Substitutions in a minibinder against an OmpA-like domain-containing protein

The starting design is an 85-residue minibinder that lays its fourth strand alongside a strand of its target, an OmpA-like domain-containing protein from Fluviicola. Every structure and verdict here comes from computed predictions, not from measurement.

Target sequence: MKTILTLMACSIIGMMFSQSTAPLDVKVLSESGKPYAGDKIYFVGQTSKTSFSGVTNAAGKFHIELPAGDVYDIRIMSIGDELEYNTLEIPALKEGERYEMMELEIMYEAATNYTLDNLQFDTGKSTLKTVSFPILDNVAELMLLKPAMKIEIAGHTDSDGDDAANLVLSQQRADAVKQYLVKKGIAANRMTAKGYGESHPTADNATATGKQQNRRTEIRIL

Starting binder sequence: MKALNDFLSLSEVDEDGNEASVEAEKIVEDGKRYIIVRISQLDRKRGRRFQIKFGMRVALPEPFTLIVEIKDNEIRQYIVDEDEL

The predicted pose of the binder on its target:
């Protein structure tokens, strides 16, 4: 369900406009009130289709100027897909009207465990397929924005094959992900790569669908 | 639907626990007129909690009326000149 805040302002066509953008002070925090530093927030205009973004500072804050007269979808950068939250209307103002102050507070609980759905390896290999690069590039960007973030890269297999071989393969795959992120500028000491082989299933290994779900790489925020 | 005189407060909670509330106030500071609007929303639909609080301070010409509507957890606000009523 979309939530739309509408402030009705008559459009002034062919007249001088006094203010074309709205100044917005944004604060992002957990439900307990802890500020989130390094969060990237997107505002995507439903009419303009233009994306604007800001990154929170150590106090969980940033300032942004948004064009007036649009409805913005609010999205938060995440390890996986962008998180869609809510919408915000920035009404167009009539002549003589102006924004003095606009404040937005976003409260959410960030997840601490993510499965990298588009991460792919060839069967029995630990070389990353090129389709995997966009999601890993996103992880790297997010970790650069959050310099205090440390992660475990957890490799998992299904139950097919030898347990010891699966442990080695899963470790090699986790290592490959870590090395990719190091190459993107992430310090090695911020990442632990660990293979679990088949020891931590999340689905039924008796089915093909379950095996596919168990063949996964997870990011755990430490 | 309610019209703002000096202060307005509206809220709704739907059957899924989603919440929407609006507080609005007309004030005069340094001889200028403002409307202050505060919105609070909670969305539980995506299996996680997400809340926004939005505050807006708009300097308005005189005269005006603010009309607020909450429907299906959607908040709508209309600034209407008194001559248009």
């Amino acid at each position: 369900m979309k939530t739309i805040l509408t402030l009705m302002a008559c459009s002034i066509i062919g007249m001088m406009f006094s203010q074309s953008t709205a100044p917005l002070d944004v604060k992002v925090l957990s439900e307990s009130g802890k500020p989130y530093a390094g969060d990237k927030i997107y505002f995507v205009g439903q009419t303009s289709k233009t994306s604007f973004s800001g990154v929170t500072n150590a106090a969980g804050k940033f300032h942004i100027e948004l064009p007036a007269g649009d409805v913005y979808d609010i999205r938060i950068m995440s390890i996986g897909d962008e998180l869609e939250y809510n919408t915000l209307e920035i009404p167009a103002l009539k002549e003589g009207e102006r924004y003095e102050m606009m404040e937005l507070e976003i409260m959410y609980e960030a997840a601490t465990n993510y499965t990298l759905d588009n991460l792919q390896f060839d069967t029995g290999k630990s070389t990353l397929k090129t389709v995997s690069f966009p999601i890993l590039d996103n992880v790297a960007e997010l970790m650069l924005l959050k310099p205090a973030m440390k992660i475990e890269i957890a490799g998992h297999t299904d139950s097919d094959g030898d347990d010891a071989a699966n442990l080695v393969l899963s470790q090699q795959r986790a290592d490959a992900v870590k090395q990719y992120l190091v190459k993107k500028g992430i310090a090695a000491n911020r990442m632990t790569a660990k293979g679990y082989g088949e020891s931590h299933p999340t689905a039924d290994n008796a089915t093909a669908t379950g095996k596919q779900q168990n063949r996964r790489t997870e990011i755990r925020i430490l | 639907m309610k019209a703002l005189n000096d202060f307005l407060s509206l809220s709704e909670v739907d059957e899924d626990g989603n919440e929407a509330s609006v507080e609005a106030e007309k004030i005069v500071e340094d001889g200028k007129r403002y409307i202050i609007v505060r919105i609070s929303q909670l969305d539980r639909k995506r299996g996680r909690r997400f809340q926004i609080k939005f505050g807006m301070r708009v300097a308005l010409p005189e005269p005006f009326t603010l009309i607020v509507e909450i429907k299906d957890n959607e908040i709508r606000q209309y600034i209407v000149d008194e001559d248009e009523l």

Binder residues 51, 53, 55, 57 and 59 form backbone hydrogen bonds along the target from Met107 to Arg98. Alongside them, the binder's Phe50, Ile52, Phe54 and Met56 rest on a largely hydrophobic surface. Each round alters the parent sequence, the best design so far, and is judged against it.

Is binding lower or higher after p.Gln51Arg and p.Phe54Leu? Neither; the prediction is essentially the same. Binder residue 51 moves its backbone pairing from target Met107 to Glu105, where it adds a salt bridge. Binder residue 54 keeps target Met102 but trades Leu24 and Leu88 for Leu5 and Tyr99. The binder settles differently for no net benefit, so neither substitution is kept.

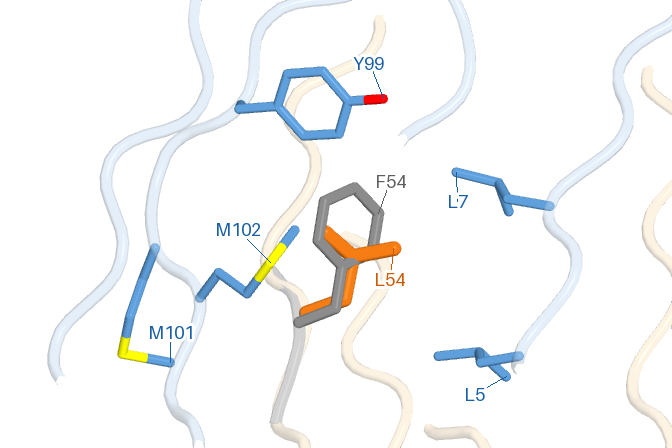
The p.Phe54Leu site, old binder overlaid on the new pose, with the old side chain gray, the new orange, and target Leu5, Tyr99 and Met102 blue. Throughout, dashed lines are the polar contacts of just the one model drawn; the text follows the consensus of the predictions, so the two can differ.

How would you rate p.Asp43Val for affinity: positive, negative or null? Positive, with a large predicted gain. The third-strand aspartate only grazes target Tyr85, whereas valine sits against Asn86. Binder Ile52 gains target Ile106 and binder Arg57 forms a salt bridge with target Glu100, although binder Phe50 and Lys53 lose some packing. Valine suits strands and spares the cost of partly burying a charge, which may explain the gain. This variant becomes the parent sequence.

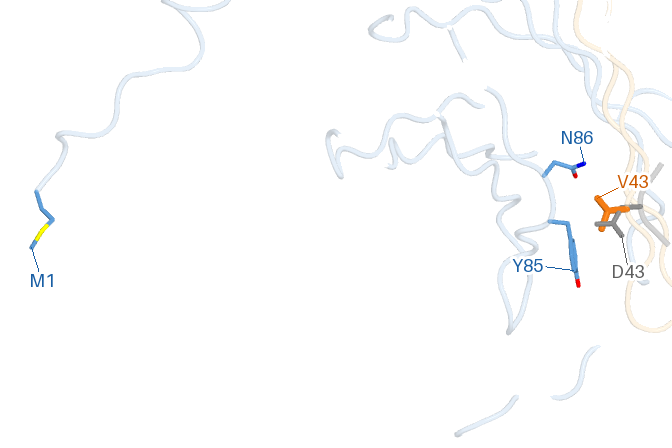
The p.Asp43Val site with target Tyr85 and Asn86.

Is the binder worse than the parent sequence after p.Gln77Leu? No, it is predicted to bind about the same. On the sixth strand, glutamine makes a backbone hydrogen bond to target Glu89 and leans on Pro91, while leucine finds no lasting partner. Those contacts appear dispensable here, and the parent sequence stands.

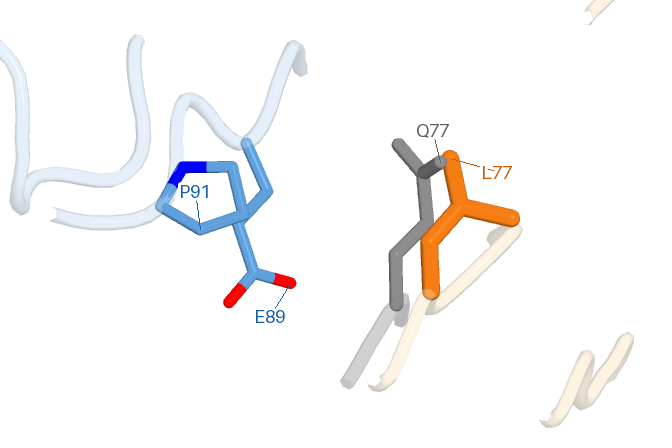
The p.Gln77Leu site with target Glu89 and Pro91.

Does p.Tyr34Met lower or raise binding? Neither, in the model. Both side chains reach from the third strand to target Glu100, suggesting that this contact needs no aromatic ring. Binder Arg57 loses its salt bridge, while new packing appears against target Ile76 and Val71. Tyrosine stays.

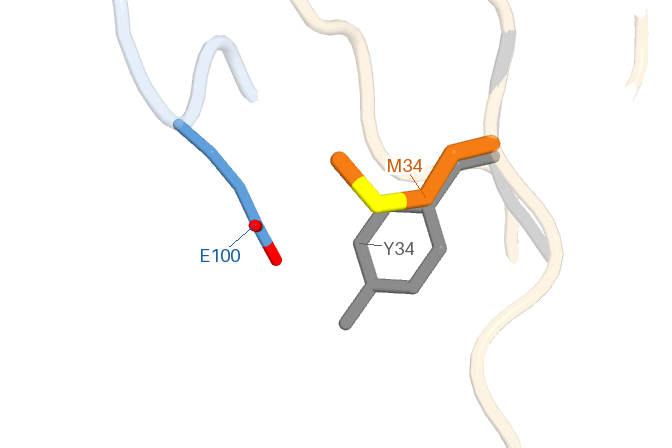
The p.Tyr34Met site with target Glu100.

Would you call p.Gln41Arg positive, negative or null? Most likely null for predicted affinity. The third-strand glutamine only brushes target Asn86 and Thr87, and arginine hydrogen bonds to both. The new bonds may merely repay the cost of taking polar groups out of water. The substitution is set aside.

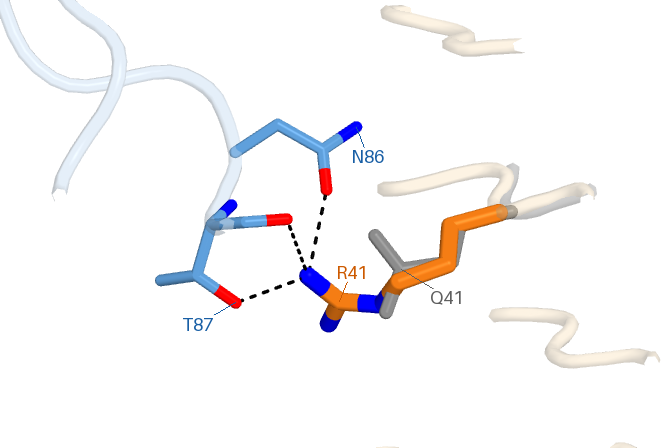
The p.Gln41Arg site with target Asn86 and Thr87.

Do p.Ala59Tyr and p.Phe64Arg together make a worse binder? No, it is predicted to bind better. Binder residue 59 keeps its backbone pairing and packing with target Arg98 but loses Glu100. On the fifth strand, Phe64 has no persistent contact, whereas arginine forms a salt bridge with target Glu97 and lies against Lys94, despite their like charges. Binder Ile79 also gains target Pro91. The salt bridge is a plausible contributor, but this round cannot separate the substitutions. Both enter the parent sequence.

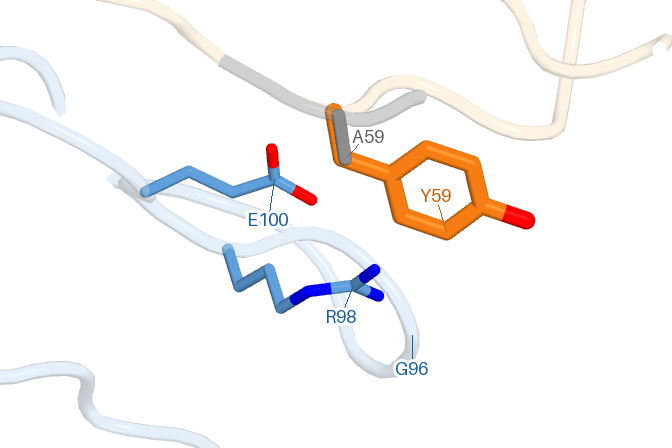
The p.Ala59Tyr site with target Gly96, Arg98 and Glu100.

Is binding lower or higher after p.Tyr78Arg? Neither; computed binding hardly moves. This sixth-strand tyrosine has no stable target partner, and arginine only skims target Pro91. The position seems peripheral, even though nearby binder Arg76 gains a hydrogen bond to target Thr87. The parent sequence is unchanged.

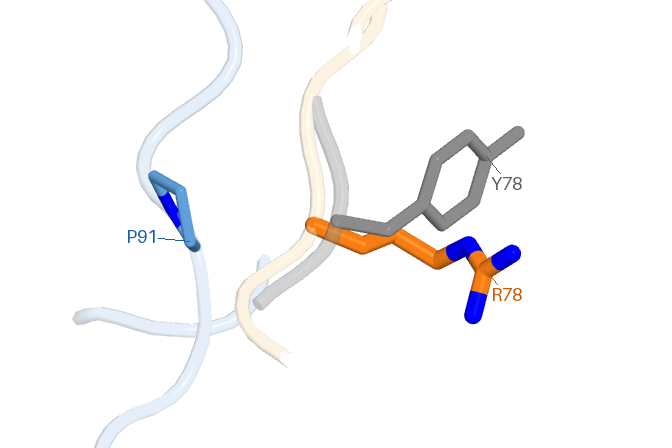
The p.Tyr78Arg site with target Pro91.

Is p.Phe50Met positive, negative or null for affinity? Null is the likeliest reading of the prediction. Phenylalanine nestles among target Ile76, Leu83, Tyr85 and Tyr108; methionine gives up Leu83 and adds Asn86 and Ile106. A flexible hydrophobic chain apparently covers this patch as well as a ring does. Phenylalanine is retained.

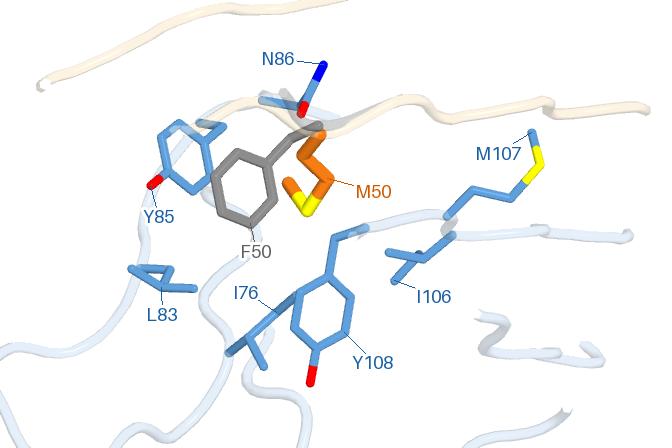
The p.Phe50Met site with target Ile76, Leu83, Tyr85, Asn86, Ile106 and Tyr108.

Does p.Arg49Lys leave the binder worse off? No, expected binding is about the same. Either fourth-strand residue makes a salt bridge with Glu31 in a target loop, so the swap preserves the local chemistry. Arginine remains.

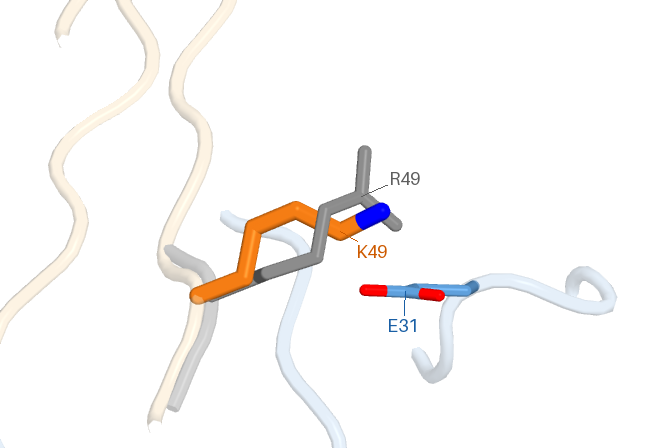
The p.Arg49Lys site with target Glu31.

Does binding fall or rise with p.Lys45Asn and p.Arg57Leu? Neither, by prediction. Binder residue 45, on the third strand, exchanges packing against target Tyr85 for a hydrogen bond to the Glu84 backbone. Binder residue 57 loses its salt bridge with target Glu100 but still touches it and pairs with the Glu100 and Met101 backbone. That preserved pairing may explain the tolerance. Neither substitution is carried forward.

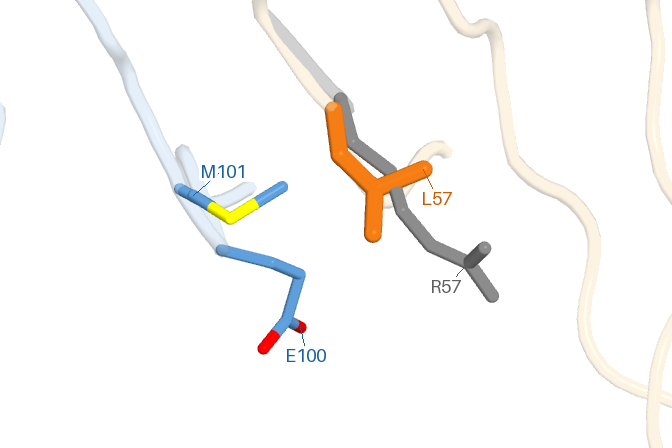
The p.Arg57Leu site with target Glu100 and Met101.

How does p.Gln51Trp rate: positive, negative or null? Most likely null for modelled affinity. Tryptophan, like glutamine, pairs with the backbone of target Met107 and rests against that residue, so its extra bulk finds no new partner. Glutamine stays.

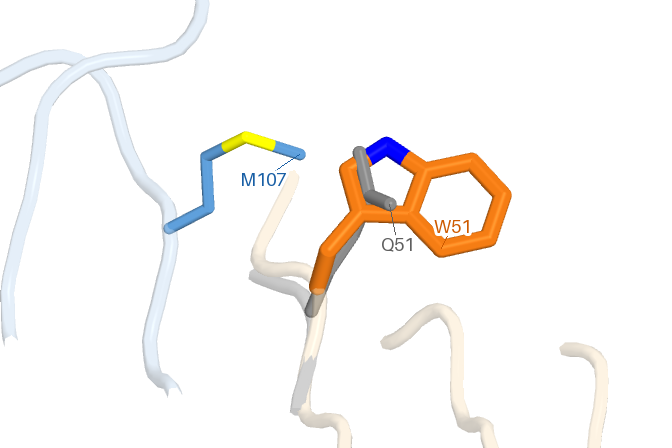
The p.Gln51Trp site with target Met107.

Is the binder worse after p.Glu74Tyr and p.Ile75Asn? Yes, it is predicted to bind worse. These sixth-strand residues lose their faint contacts with target Thr87 and Glu89, respectively. Binder Lys45, Phe50 and Ile52 lose some packing, while binder Arg49 and Arg64 gain contacts. Such mixed changes do not clearly explain the decline. Replacing isoleucine with polar asparagine might unsettle the binder's sheet, but neither substitution is tested alone. Both are dropped.

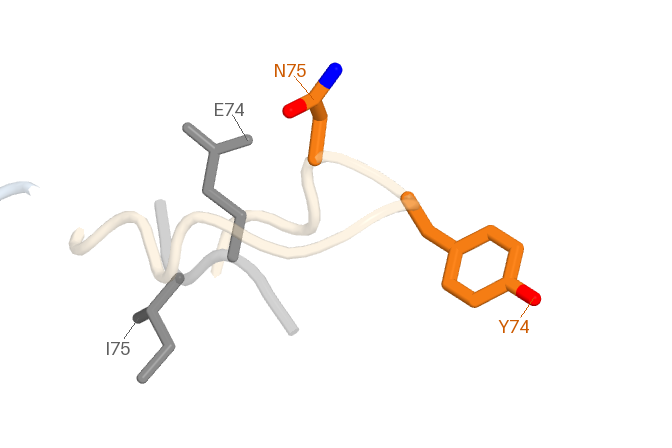
The p.Glu74Tyr and p.Ile75Asn sites, with the old binder overlaid on the new pose.

Is binding lower or higher with p.Phe54Leu alone? Neither; it is computed to be much the same. Leucine keeps target Leu88, Met102 and Leu104 and loses Leu24, so a smaller hydrophobic side chain seems sufficient. The parent sequence keeps phenylalanine.

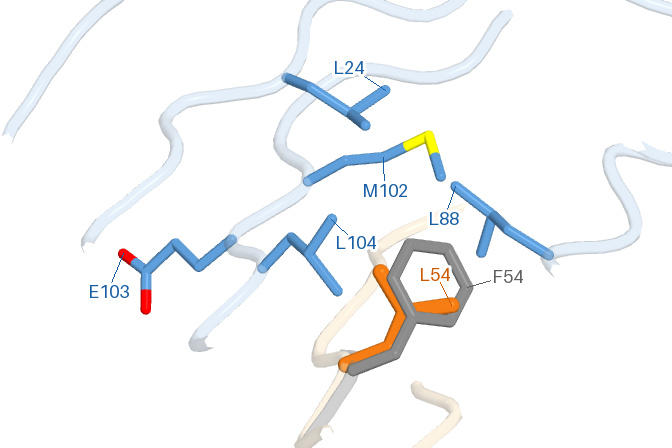
The p.Phe54Leu site with target Leu24, Leu88, Met102 and Leu104.

Should p.Lys53Asn count as positive, negative or null? Probably null for predicted affinity. Backbone pairing with target Glu105 persists, and asparagine adds a hydrogen bond to the same residue, perhaps offset by the loss of positive charge beside an acid. Lysine is retained.

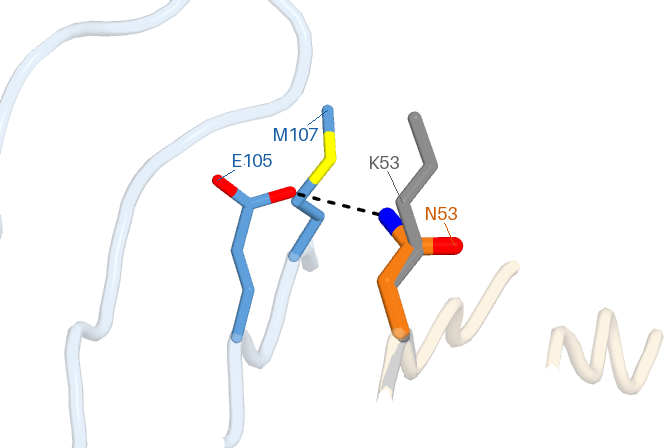
The p.Lys53Asn site with target Glu105 and Met107.

Does p.Pro61Gln make a worse binder than the parent sequence? No, modelled binding is about level. In this binder loop, proline touches target Gly96 and Glu97, and glutamine keeps only Gly96. Binder Val43 and Lys45 also lose target Tyr85. The contacts do not explain why these losses are tolerated. Proline stays.

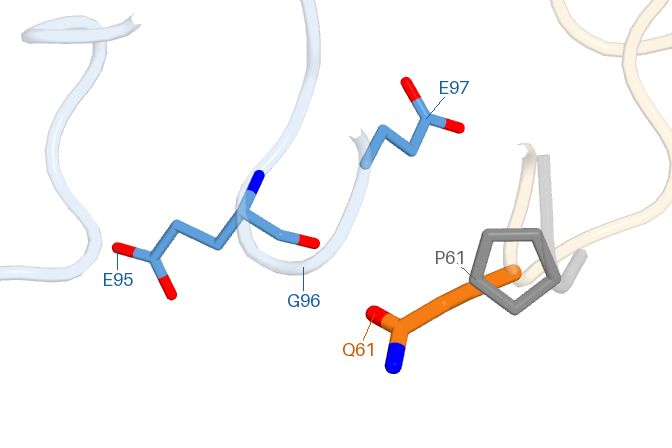
The p.Pro61Gln site with target Gly96 and Glu97.

The best design overall carries p.Asp43Val, p.Ala59Tyr and p.Phe64Arg. It is predicted to bind far better than the start, with a confidently modelled interface.

Final binder sequence: MKALNDFLSLSEVDEDGNEASVEAEKIVEDGKRYIIVRISQLVRKRGRRFQIKFGMRVYLPEPRTLIVEIKDNEIRQYIVDEDEL

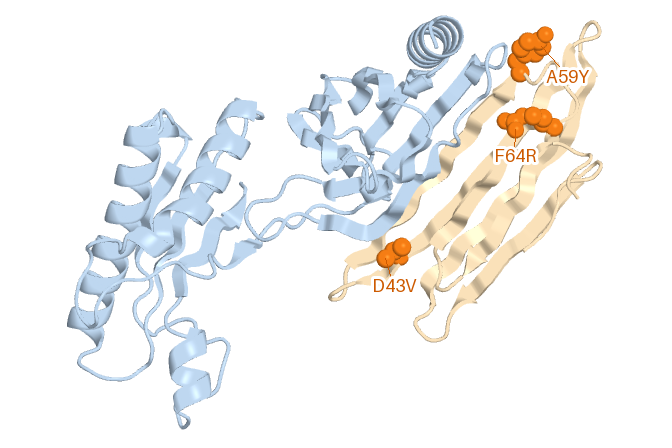
The whole final complex, target pale blue and binder pale orange, with side chains that differ from the start as orange spheres.

What, then, does this target want? The predictions favor a binder strand, residues 51 to 59, paired with the target backbone from Met107 to Arg98, with varied side chains tolerated at binder positions 51, 53 and 57. Hydrophobic residues at binder positions 50, 52, 54 and 56 cover the target surface around Tyr85, Leu88, Met102 and Ile106; methionine serves at 50 and leucine at 54. Either arginine or lysine at binder position 49 complements target Glu31.

The clearest predicted preference is for valine over aspartate at binder position 43, beside target Tyr85 and Asn86. Next comes the combination of binder Tyr59 and Arg64, near target Arg98 and Glu97. The predictions argue against combining tyrosine at binder position 74 with asparagine at 75, and against relying on extra hydrogen bonds at 41 or 53, or extra bulk at 51, to strengthen binding.